# Side-chain swaps in an antibody Fv directed at a thioesterase domain

The starting design was an antibody Fv modelled against a thioesterase domain-containing protein from Pseudomonadota.

Target: MDIPQGFRPLFRSSPFFDLLGPFYYRENSEGFTVGIRVEEKHTNARGIAHGGLFMALADIALGYNAAFSKDPPLKLVTTTMTTDFAGSAKIGDWLEAAVDIQKTGSRLVFANTYISAGEERVVRASASFLVLS

Starting design: VH: DVQLQESGPSLVKPSQTLSLTCSVTGDTVDYGEWSWIRKFPGNRLEYMGYVGGDGSAKYNPSLKSRISITRDTSKNQYYLDLNSVTTEDTATYYCANLLKDYWGQGTLVTVSA VL: DIVLTQSPATLSVTPGNSVSLSCRASQSVRFFLHWYQQKSHESPRLLIKYSYERDSGIPSRFRGRGRGTRFRLSINSVETEDFGMYFCQQSKSRISTFGGGTKLEIK

Co-folded model of the target and the binder:
């Protein structure tokens, strides 16, 4: 499956990302959008994208954008994430999570995302992160 | 464990095409960016280009008319073809995946009459 | 093209002393700047990624800093195994580039 123009492999690699991946990113002026192509391994028994995939994509996108909102990058742990599943996605759909950093405090970071499948927003998520020393 | 291994000729004559193979074990060339990098005498490194998981490639502008990087997913290999070589192309050639910090051990290619 | 200029070209140091190596980019690479060590007859070894992050297994005496166009690699209390070539590399653009290198040698 082709990857949309401007996306390249996510700039970090980890066992979790390799298992679910490949994830991709596209850089923009203040951060980056994270994307993934829905594959069979991401589906539930009905053959549509598992809600867990959206949660993982949101956590990756929100967390990486939050961490790199500061220089040097913050060390973070997710404290709360709320995910609203307003739509669905199927095998072959391209998912994108663009992030809006609402606030970067000394102890907490607050961020929001809408996940789109193609042109349609299907998931809304928000998260807070604890800044580790 | 992941291993990248370069293979190909160690001596190529000027005006010929330099062709190298990178054999990848322990990971797949179906995803990611799979690169060729060379080190000239005098320790200068040059990034030559890559082939992506979708089979598309992107090249250093200084080489674009002479270079081709391709892959064969069935053999889990990717390739460098560098046309019209000169003695200035003498270098140690590495295959690499920089995101994952995979490097081959390098192969010295001498371009000489 | 993004040109990376490293200085100095050669740095002589007595083991136990500390050094700092510079890398300057011709345009901003944000945090997409990495440091490699290369010893004779070996492939490059990643030390620091994304300007600040030590790669796994890299001793804490190696520190990176900087963003945008100006970067430094510091080595506190240089050990004999640290001598060799050091390169910076940017991954901001699809086609990466490397600096010209700094040779760290025993004084």
């Amino acid at each position: 499956m082709d990857i949309p123009q401007g996306f390249r492999p996510l700039f970090r690699s980890s066992p979790f990302f390799d298992l679910l991946g490949p994830f991709y990113y596209r850089e923009n002026s203040e951060g980056f959008t994270v994307g993934i192509r829905v594959e069979e391994k991401h589906t539930n028994a009905r053959g549509i994208a598992h809600g867990g995939l959206f949660m993982a994509l949101a956590d990756i996108a929100l967390g990486y954008n939050a961490a790199f909102s500061k220089d040097p990058p913050l060390k973070l742990v997710t404290t709360t994430m709320t995910t609203d599943f307003a739509g669905s996605a199927k095998i072959g759909d391209w998912l994108e999570a663009a992030v809006d950093i609402q606030k970067t405090g000394s102890r907490l970071v607050f961020a929001n995302t809408y996940i789109s499948a193609g042109e349609e927003r299907v998931v809304r998520a928000s998260a807070s992160f604890l800044v580790l020393s | 464990d992941v291993q990248l291994q370069e293979s190909g000729p160690s001596l190529v004559k000027p005006s010929q095409t330099l062709s190298l193979t990178c054999s990848v074990t322990g990971d797949t060339v179906d995803y990611g960016e799979w690169s060729w990098i060379r080190k000239f005498p005098g320790n200068r490194l040059e990034y030559m280009g890559y082939v992506g998981g979708d089979g598309s490639a992107k090249y250093n502008p200084s080489l674009k008319s002479r270079i081709s990087i391709t892959r064969d997913t069935s053999k889990n290999q990717y390739y460098l073809d560098l046309n019209s070589v000169t003695t200035e192309d003498t270098a140690t050639y590495y295959c690499a995946n920089l995101l994952k910090d995979y490097w081959g051990q390098g192969t010295l290619v001498t371009v000489s009459a | 093209d993004i040109v990376l200029t490293q200085s100095p070209a050669t740095l002589s140091v007595t083991p136990g002393n500390s050094v700092s190596l510079s890398c300057r980019a011709s345009q901003s690479v944000r945090f997409f700047l990495h440091w490699y060590q290369q010893k004779s007859h070996e492939s490059p070894r990643l030390l620091i990624k994304y300007s600040y992050e030590r790669d796994s297994g890299i001793p804490s005496r190696f520190r990176g800093r900087g963003r945008g166009t100006r970067f430094r690699l510091s080595i506190n209390s240089v050990e004999t195994e640290d001598f060799g070539m050091y390169f910076c590399q940017q991954s901001k653009s699809r086609i990466s580039t490397f600096g010209g290198g700094t040779k760290l040698e025993i004084k």

All structures and outcomes here are computed predictions, untested by experiment. Residues are numbered sequentially along each chain; H: and L: mark the heavy and light chains, and unprefixed residues belong to the target.

The Fv sat mainly over the target loop from Arg8 to Ser13. H:Leu99 lay against Leu10, Phe11 and Arg12, while L:Phe31, L:Phe32 and L:Tyr50 surrounded Phe11. Salt bridges joined H:Glu33 to Arg8, L:Glu53 to Arg12, H:Lys100 to Asp18, and both L:Arg30 and L:Lys92 to Glu27. Each step was compared with the reference, the best design up to that point.

## 1. H:G32D/L:R30S

H:G32D/L:R30S worsened predicted affinity. In CDR-L1, L:Arg30 had formed a salt bridge with Glu27 and a hydrogen bond to the Asn28 backbone, whereas the short serine only brushed Glu27. Position H:32 grazed Pro9 before and after, so the lost arginine contacts were the likelier cause. The start remained the reference.

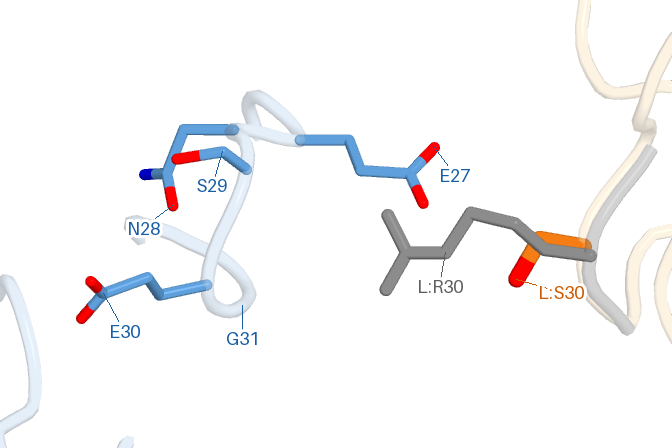
L:R30S beside Glu27 and Asn28, with the old side chain gray, the new one orange and target residues blue. These views use one predicted model apiece and draw its polar contacts as dashes; some don't hold up in repeat predictions, and the text doesn't count them.

## 2. L:F31P/L:Y52I/L:R94H

Against the reference, L:F31P/L:Y52I/L:R94H was predicted to win on binding. L:Pro31 kept Phe68 but released Phe11. In CDR-L2, L:Ile52 retained the packing on Pro72 and Pro73 without tyrosine's hydrogen bond to Asp71. In CDR-L3, L:His94 gave up a hydrogen bond to the Phe7 backbone but still lay against Arg8, plausibly with less charge repulsion. Meanwhile L:Arg30 traded its Glu27 salt bridge for contacts with Asp71 and the Phe68 backbone. No swap could be credited alone, and all three were carried forward.

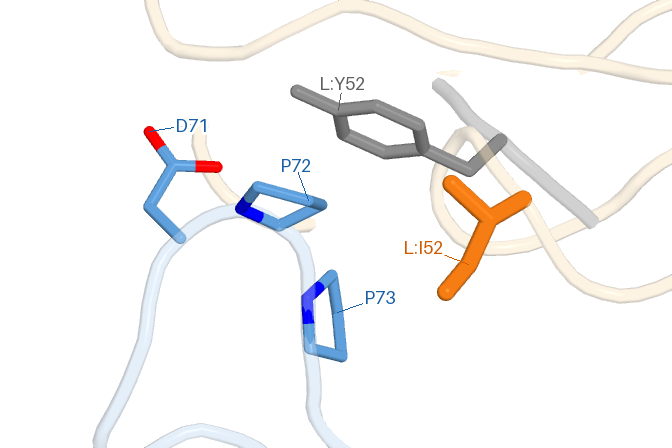
L:Y52I beside Asp71, Pro72 and Pro73.

## 3. L:P31F/L:H94Q

With L:P31F/L:H94Q, the modelled association deteriorated sharply. The restored phenylalanine touched the target's Phe32 and Phe68, but L:Arg30 swung back to Glu27 and L:Phe32 lost Tyr25. L:Gln94 scarcely reached Arg8, where histidine had packed. Proline may have held CDR-L1 in a favorable shape, though the weakened Arg8 contact could also explain the loss. Both swaps were dropped.

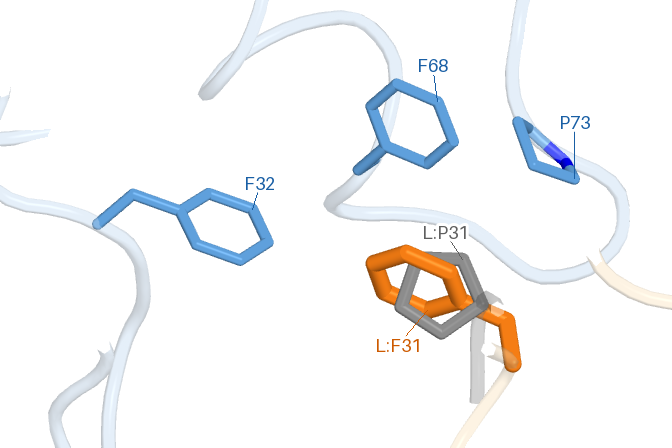
L:P31F near the target's Phe32, Phe68 and Pro73.

## 4. L:S91D/L:S93L

According to the model, L:S91D/L:S93L greatly diminished binding, leaving no reliable placement of the Fv. Both CDR-L3 serines had only skimmed Arg8, so their contacts did not explain the result. A buried charge or a crowded loop was conceivable. The reference stood.

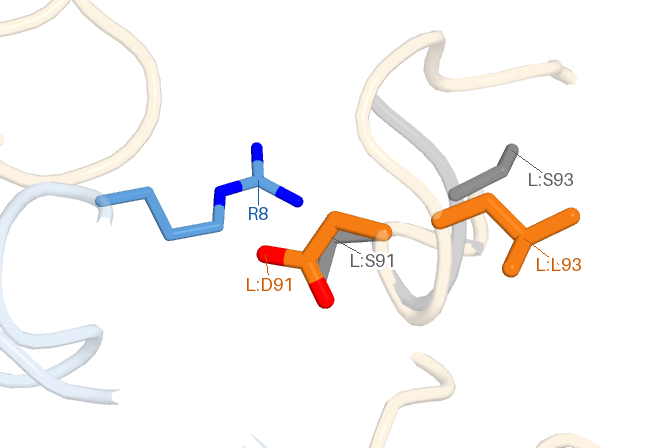
L:S91D/L:S93L near Arg8, superimposed on the earlier design's pose.

## 5. L:F32P/L:E53D

Compared with the reference, the binder carrying L:F32P/L:E53D showed a large predicted loss of affinity and could not be positioned with confidence. L:Phe32 had rested on the target's Phe11, Tyr25 and Phe32, an aromatic patch that proline could hardly cover. Aspartate preserved the charge of L:Glu53 but may have been too short to reach Arg12. Neither swap was kept.

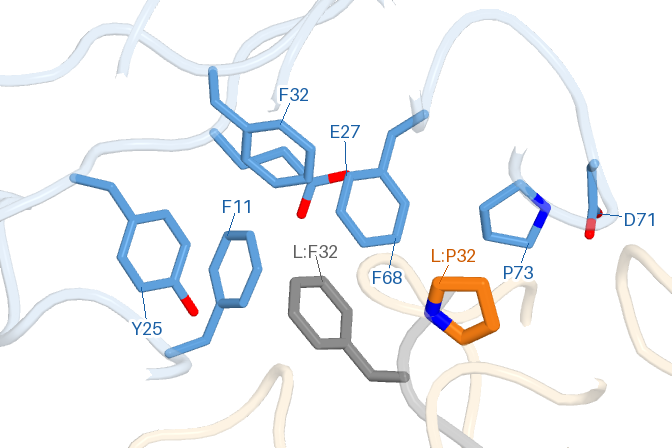
L:F32P facing the target's Phe11, Tyr25 and Phe32.

## 6. H:Y31I/L:F32Y/L:S93Y

Predicted affinity fell steeply after H:Y31I/L:F32Y/L:S93Y, and no credible complex emerged. The swaps removed the CDR-H1 ring that lay on Pro22, introduced a hydroxyl at the aromatic patch around Phe11, and put a bulky residue near Arg8. Any of these might have disturbed the fit, and the variant was discarded.

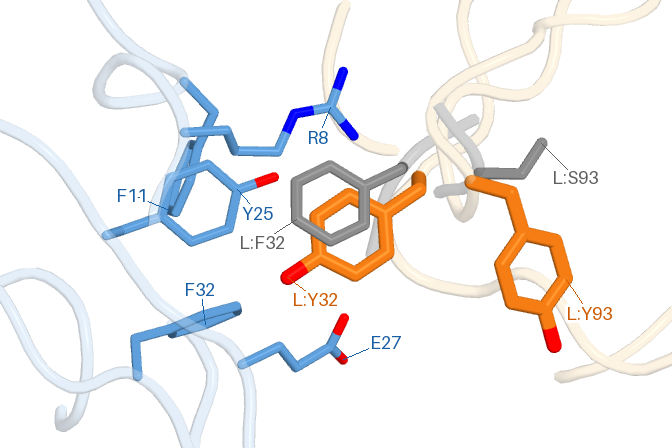
L:F32Y/L:S93Y near Arg8, Phe11 and Tyr25, overlaid on the earlier design's pose.

## 7. H:E33P/L:F32L/L:Y50R

H:E33P/L:F32L/L:Y50R was expected to lose heavily to the reference, its binding mode unresolved. Proline removed the CDR-H1 acid that paired with Arg8, and leucine offered the aromatic patch less surface. L:Tyr50 had packed against Phe11, Arg12 and Phe68; arginine there would bring like charge toward Arg12. None of the three was retained.

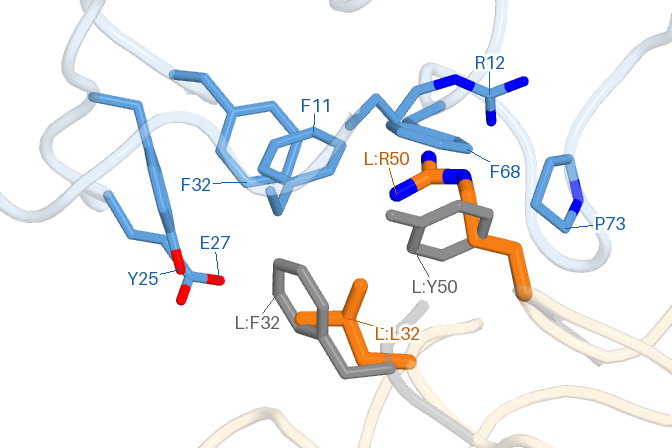
L:Y50R/L:F32L near Phe11, Arg12 and Tyr25, placed on the earlier design's pose.

## 8. H:L99P/L:K92Q

With H:L99P/L:K92Q, the computed association became far weaker, with no dependable pose. H:Leu99 had lain along Leu10, Phe11 and Arg12, and proline may have distorted its CDR-H3 backbone. Neutral glutamine could not replace the salt bridge from L:Lys92 to Glu27. The reference was unchanged.

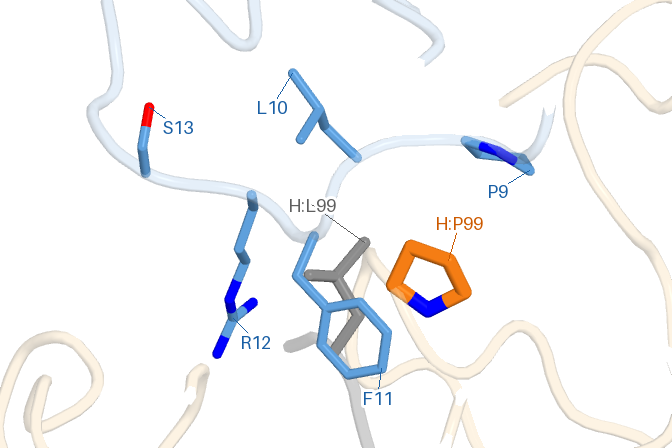
H:L99P beside Leu10, Phe11 and Arg12.

## 9. H:E33D/L:E53G

The model indicated that H:E33D/L:E53G severely reduced binding, and it left the pose uncertain. The two glutamates had engaged Arg8 and Arg12 on the same target loop. Shortening one and removing the other's side chain probably undermined this paired anchoring, so both glutamates stayed.

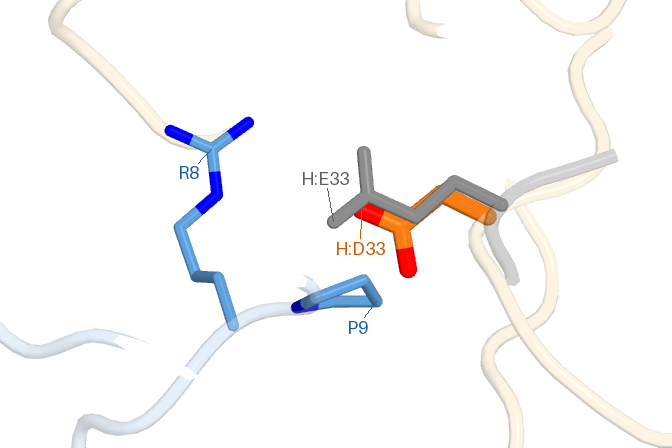
H:E33D near Arg8 and Pro9.

## 10. H:E33I/L:R30Y

Relative to the reference, H:E33I/L:R30Y brought a large drop in predicted affinity and no trustworthy pose. Isoleucine could not pair with Arg8, and tyrosine was unlikely to reproduce the hydrogen bonds from L:Arg30 to the backbone of Phe68 and Lys70. The variant was set aside. Every replacement of H:Glu33 had fared badly, though always alongside other swaps.

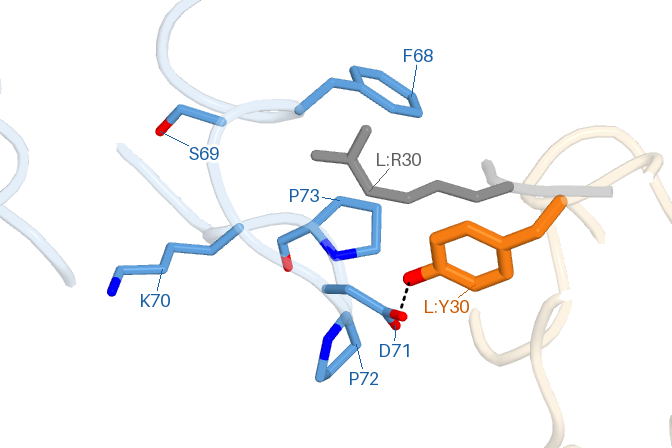
L:R30Y beside Phe68, Lys70 and Asp71.

## 11. H:L99N/L:Y50F

H:L99N/L:Y50F improved predicted affinity. L:Phe50 kept the packing on Phe11, Arg12 and Phe68 but lost tyrosine's hydrogen bond to the Phe11 backbone. H:Asn99 touched Pro9, Leu10, Phe11 and Ser13 only lightly. These sparser contacts did not explain the gain, but they suggested that neither the hydroxyl nor the leucine packing was essential. The variant became the reference.

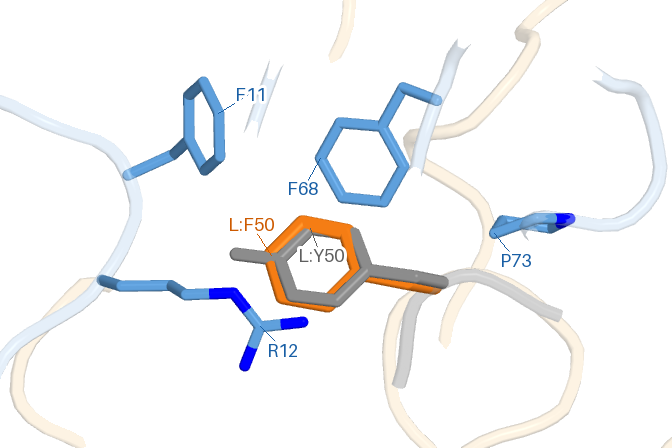
L:Y50F against Phe11, Arg12 and Phe68.

## 12. L:F50L/L:I52V

Against the new reference, L:F50L/L:I52V was predicted to lose on binding. L:Leu50 met the same residues as phenylalanine, perhaps less snugly without a flat ring. The smaller L:Val52 held Pro73 but no longer reached Pro72. L:Ser91 gained a backbone hydrogen bond to Arg8, apparently too little to compensate, and the swaps were dropped.

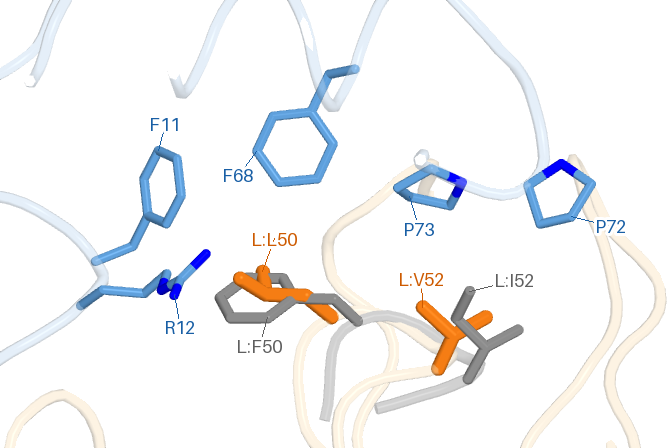
L:F50L/L:I52V near Phe11, Arg12, Phe68, Pro72 and Pro73.

## 13. H:Y31M/H:G32I/L:F50Q

With H:Y31M/H:G32I/L:F50Q, the modelled association deteriorated greatly, and the Fv had no convincing placement. Methionine replaced the ring on Pro22, isoleucine added branched bulk near Pro9, and polar glutamine seemed ill suited to Phe11 and Phe68. Their effects could not be separated, and the reference stood.

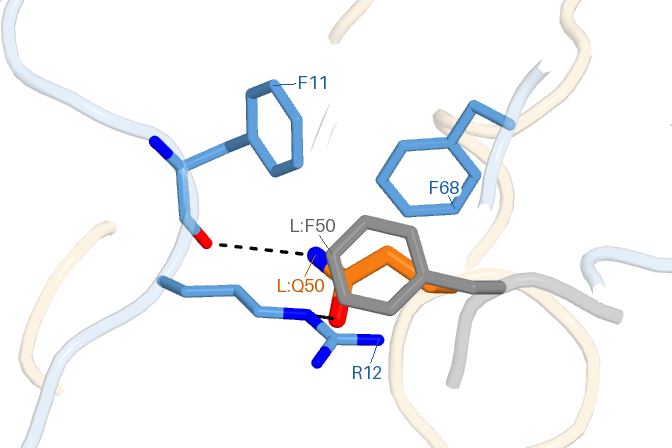
L:F50Q facing Phe11, Arg12 and Phe68.

## 14. H:K100R/L:S91K

By the model's account, H:K100R/L:S91K enhanced binding. In the reference, H:Lys100 made only glancing contact with Ser13 and Asp18. Arginine, with its broad guanidinium group, packed against and hydrogen-bonded to Ser13 while forming a salt bridge with Asp18. L:Lys91, like serine, barely met Arg8, and L:Arg30 lost a salt bridge with Asp71. The contacts pointed to H:Arg100 as the likelier source of the gain, although it was not tried alone. Both swaps were carried forward.

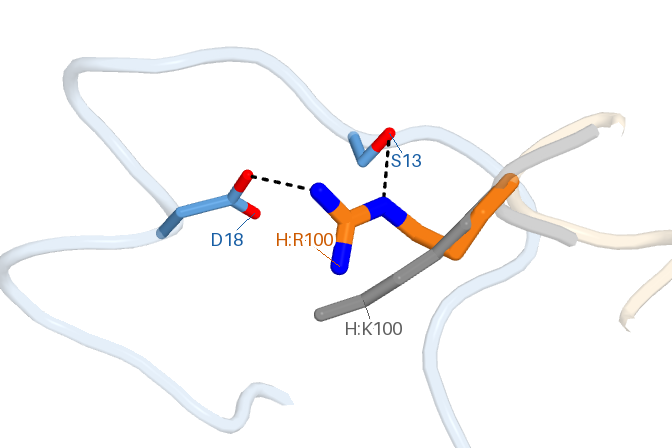
H:K100R beside Ser13 and Asp18.

## 15. L:F32L/L:K91R

Compared with the reference, the binder carrying L:F32L/L:K91R showed a predicted loss of affinity. L:Leu32 kept Phe11 but lost Tyr25, suggesting that a ring was better able to span both. L:Arg91 remained marginal to Arg8, and H:Arg100 no longer packed against Ser13. Neither swap was kept.

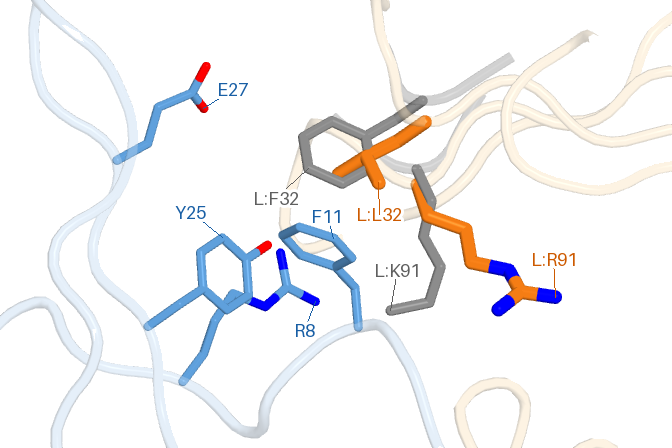
L:F32L/L:K91R near Arg8, Phe11 and Tyr25.

## What the target asks of a binder

The best design came from step 14 and carried H:L99N/H:K100R and L:F31P/L:Y50F/L:Y52I/L:S91K/L:R94H. It had a confidently modelled interface and was predicted to bind far better than the start.

Final design: VH: DVQLQESGPSLVKPSQTLSLTCSVTGDTVDYGEWSWIRKFPGNRLEYMGYVGGDGSAKYNPSLKSRISITRDTSKNQYYLDLNSVTTEDTATYYCANLNRDYWGQGTLVTVSA VL: DIVLTQSPATLSVTPGNSVSLSCRASQSVRPFLHWYQQKSHESPRLLIKFSIERDSGIPSRFRGRGRGTRFRLSINSVETEDFGMYFCQQKKSHISTFGGGTKLEIK

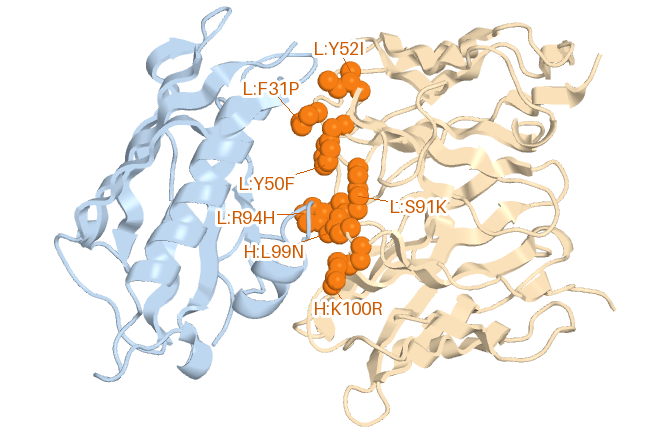
The final complex, with the target pale blue, the binder pale orange and side chains differing from the start as orange spheres.

The predictions favored a hydrophobic core: phenylalanines at L:32 and L:50 to cover Phe11, Tyr25 and Phe68, proline at L:31 against Phe68, and isoleucine at L:52 across Pro72 and Pro73. Around it they favored long, complementary charges, with H:Glu33 for Arg8, L:Glu53 for Arg12, H:Arg100 for Asp18 and Ser13, and L:Lys92 for Glu27. L:Arg30 on the backbone of Phe68 and Lys70, L:His94 against Arg8 and H:Tyr31 on Pro22 completed the rim.

They argued against shortening or neutralizing the glutamates, shrinking the core side chains or making them polar, and placing bulk at L:93 or proline at H:99. Because swaps were always made in groups, these preferences remain inferences about individual positions.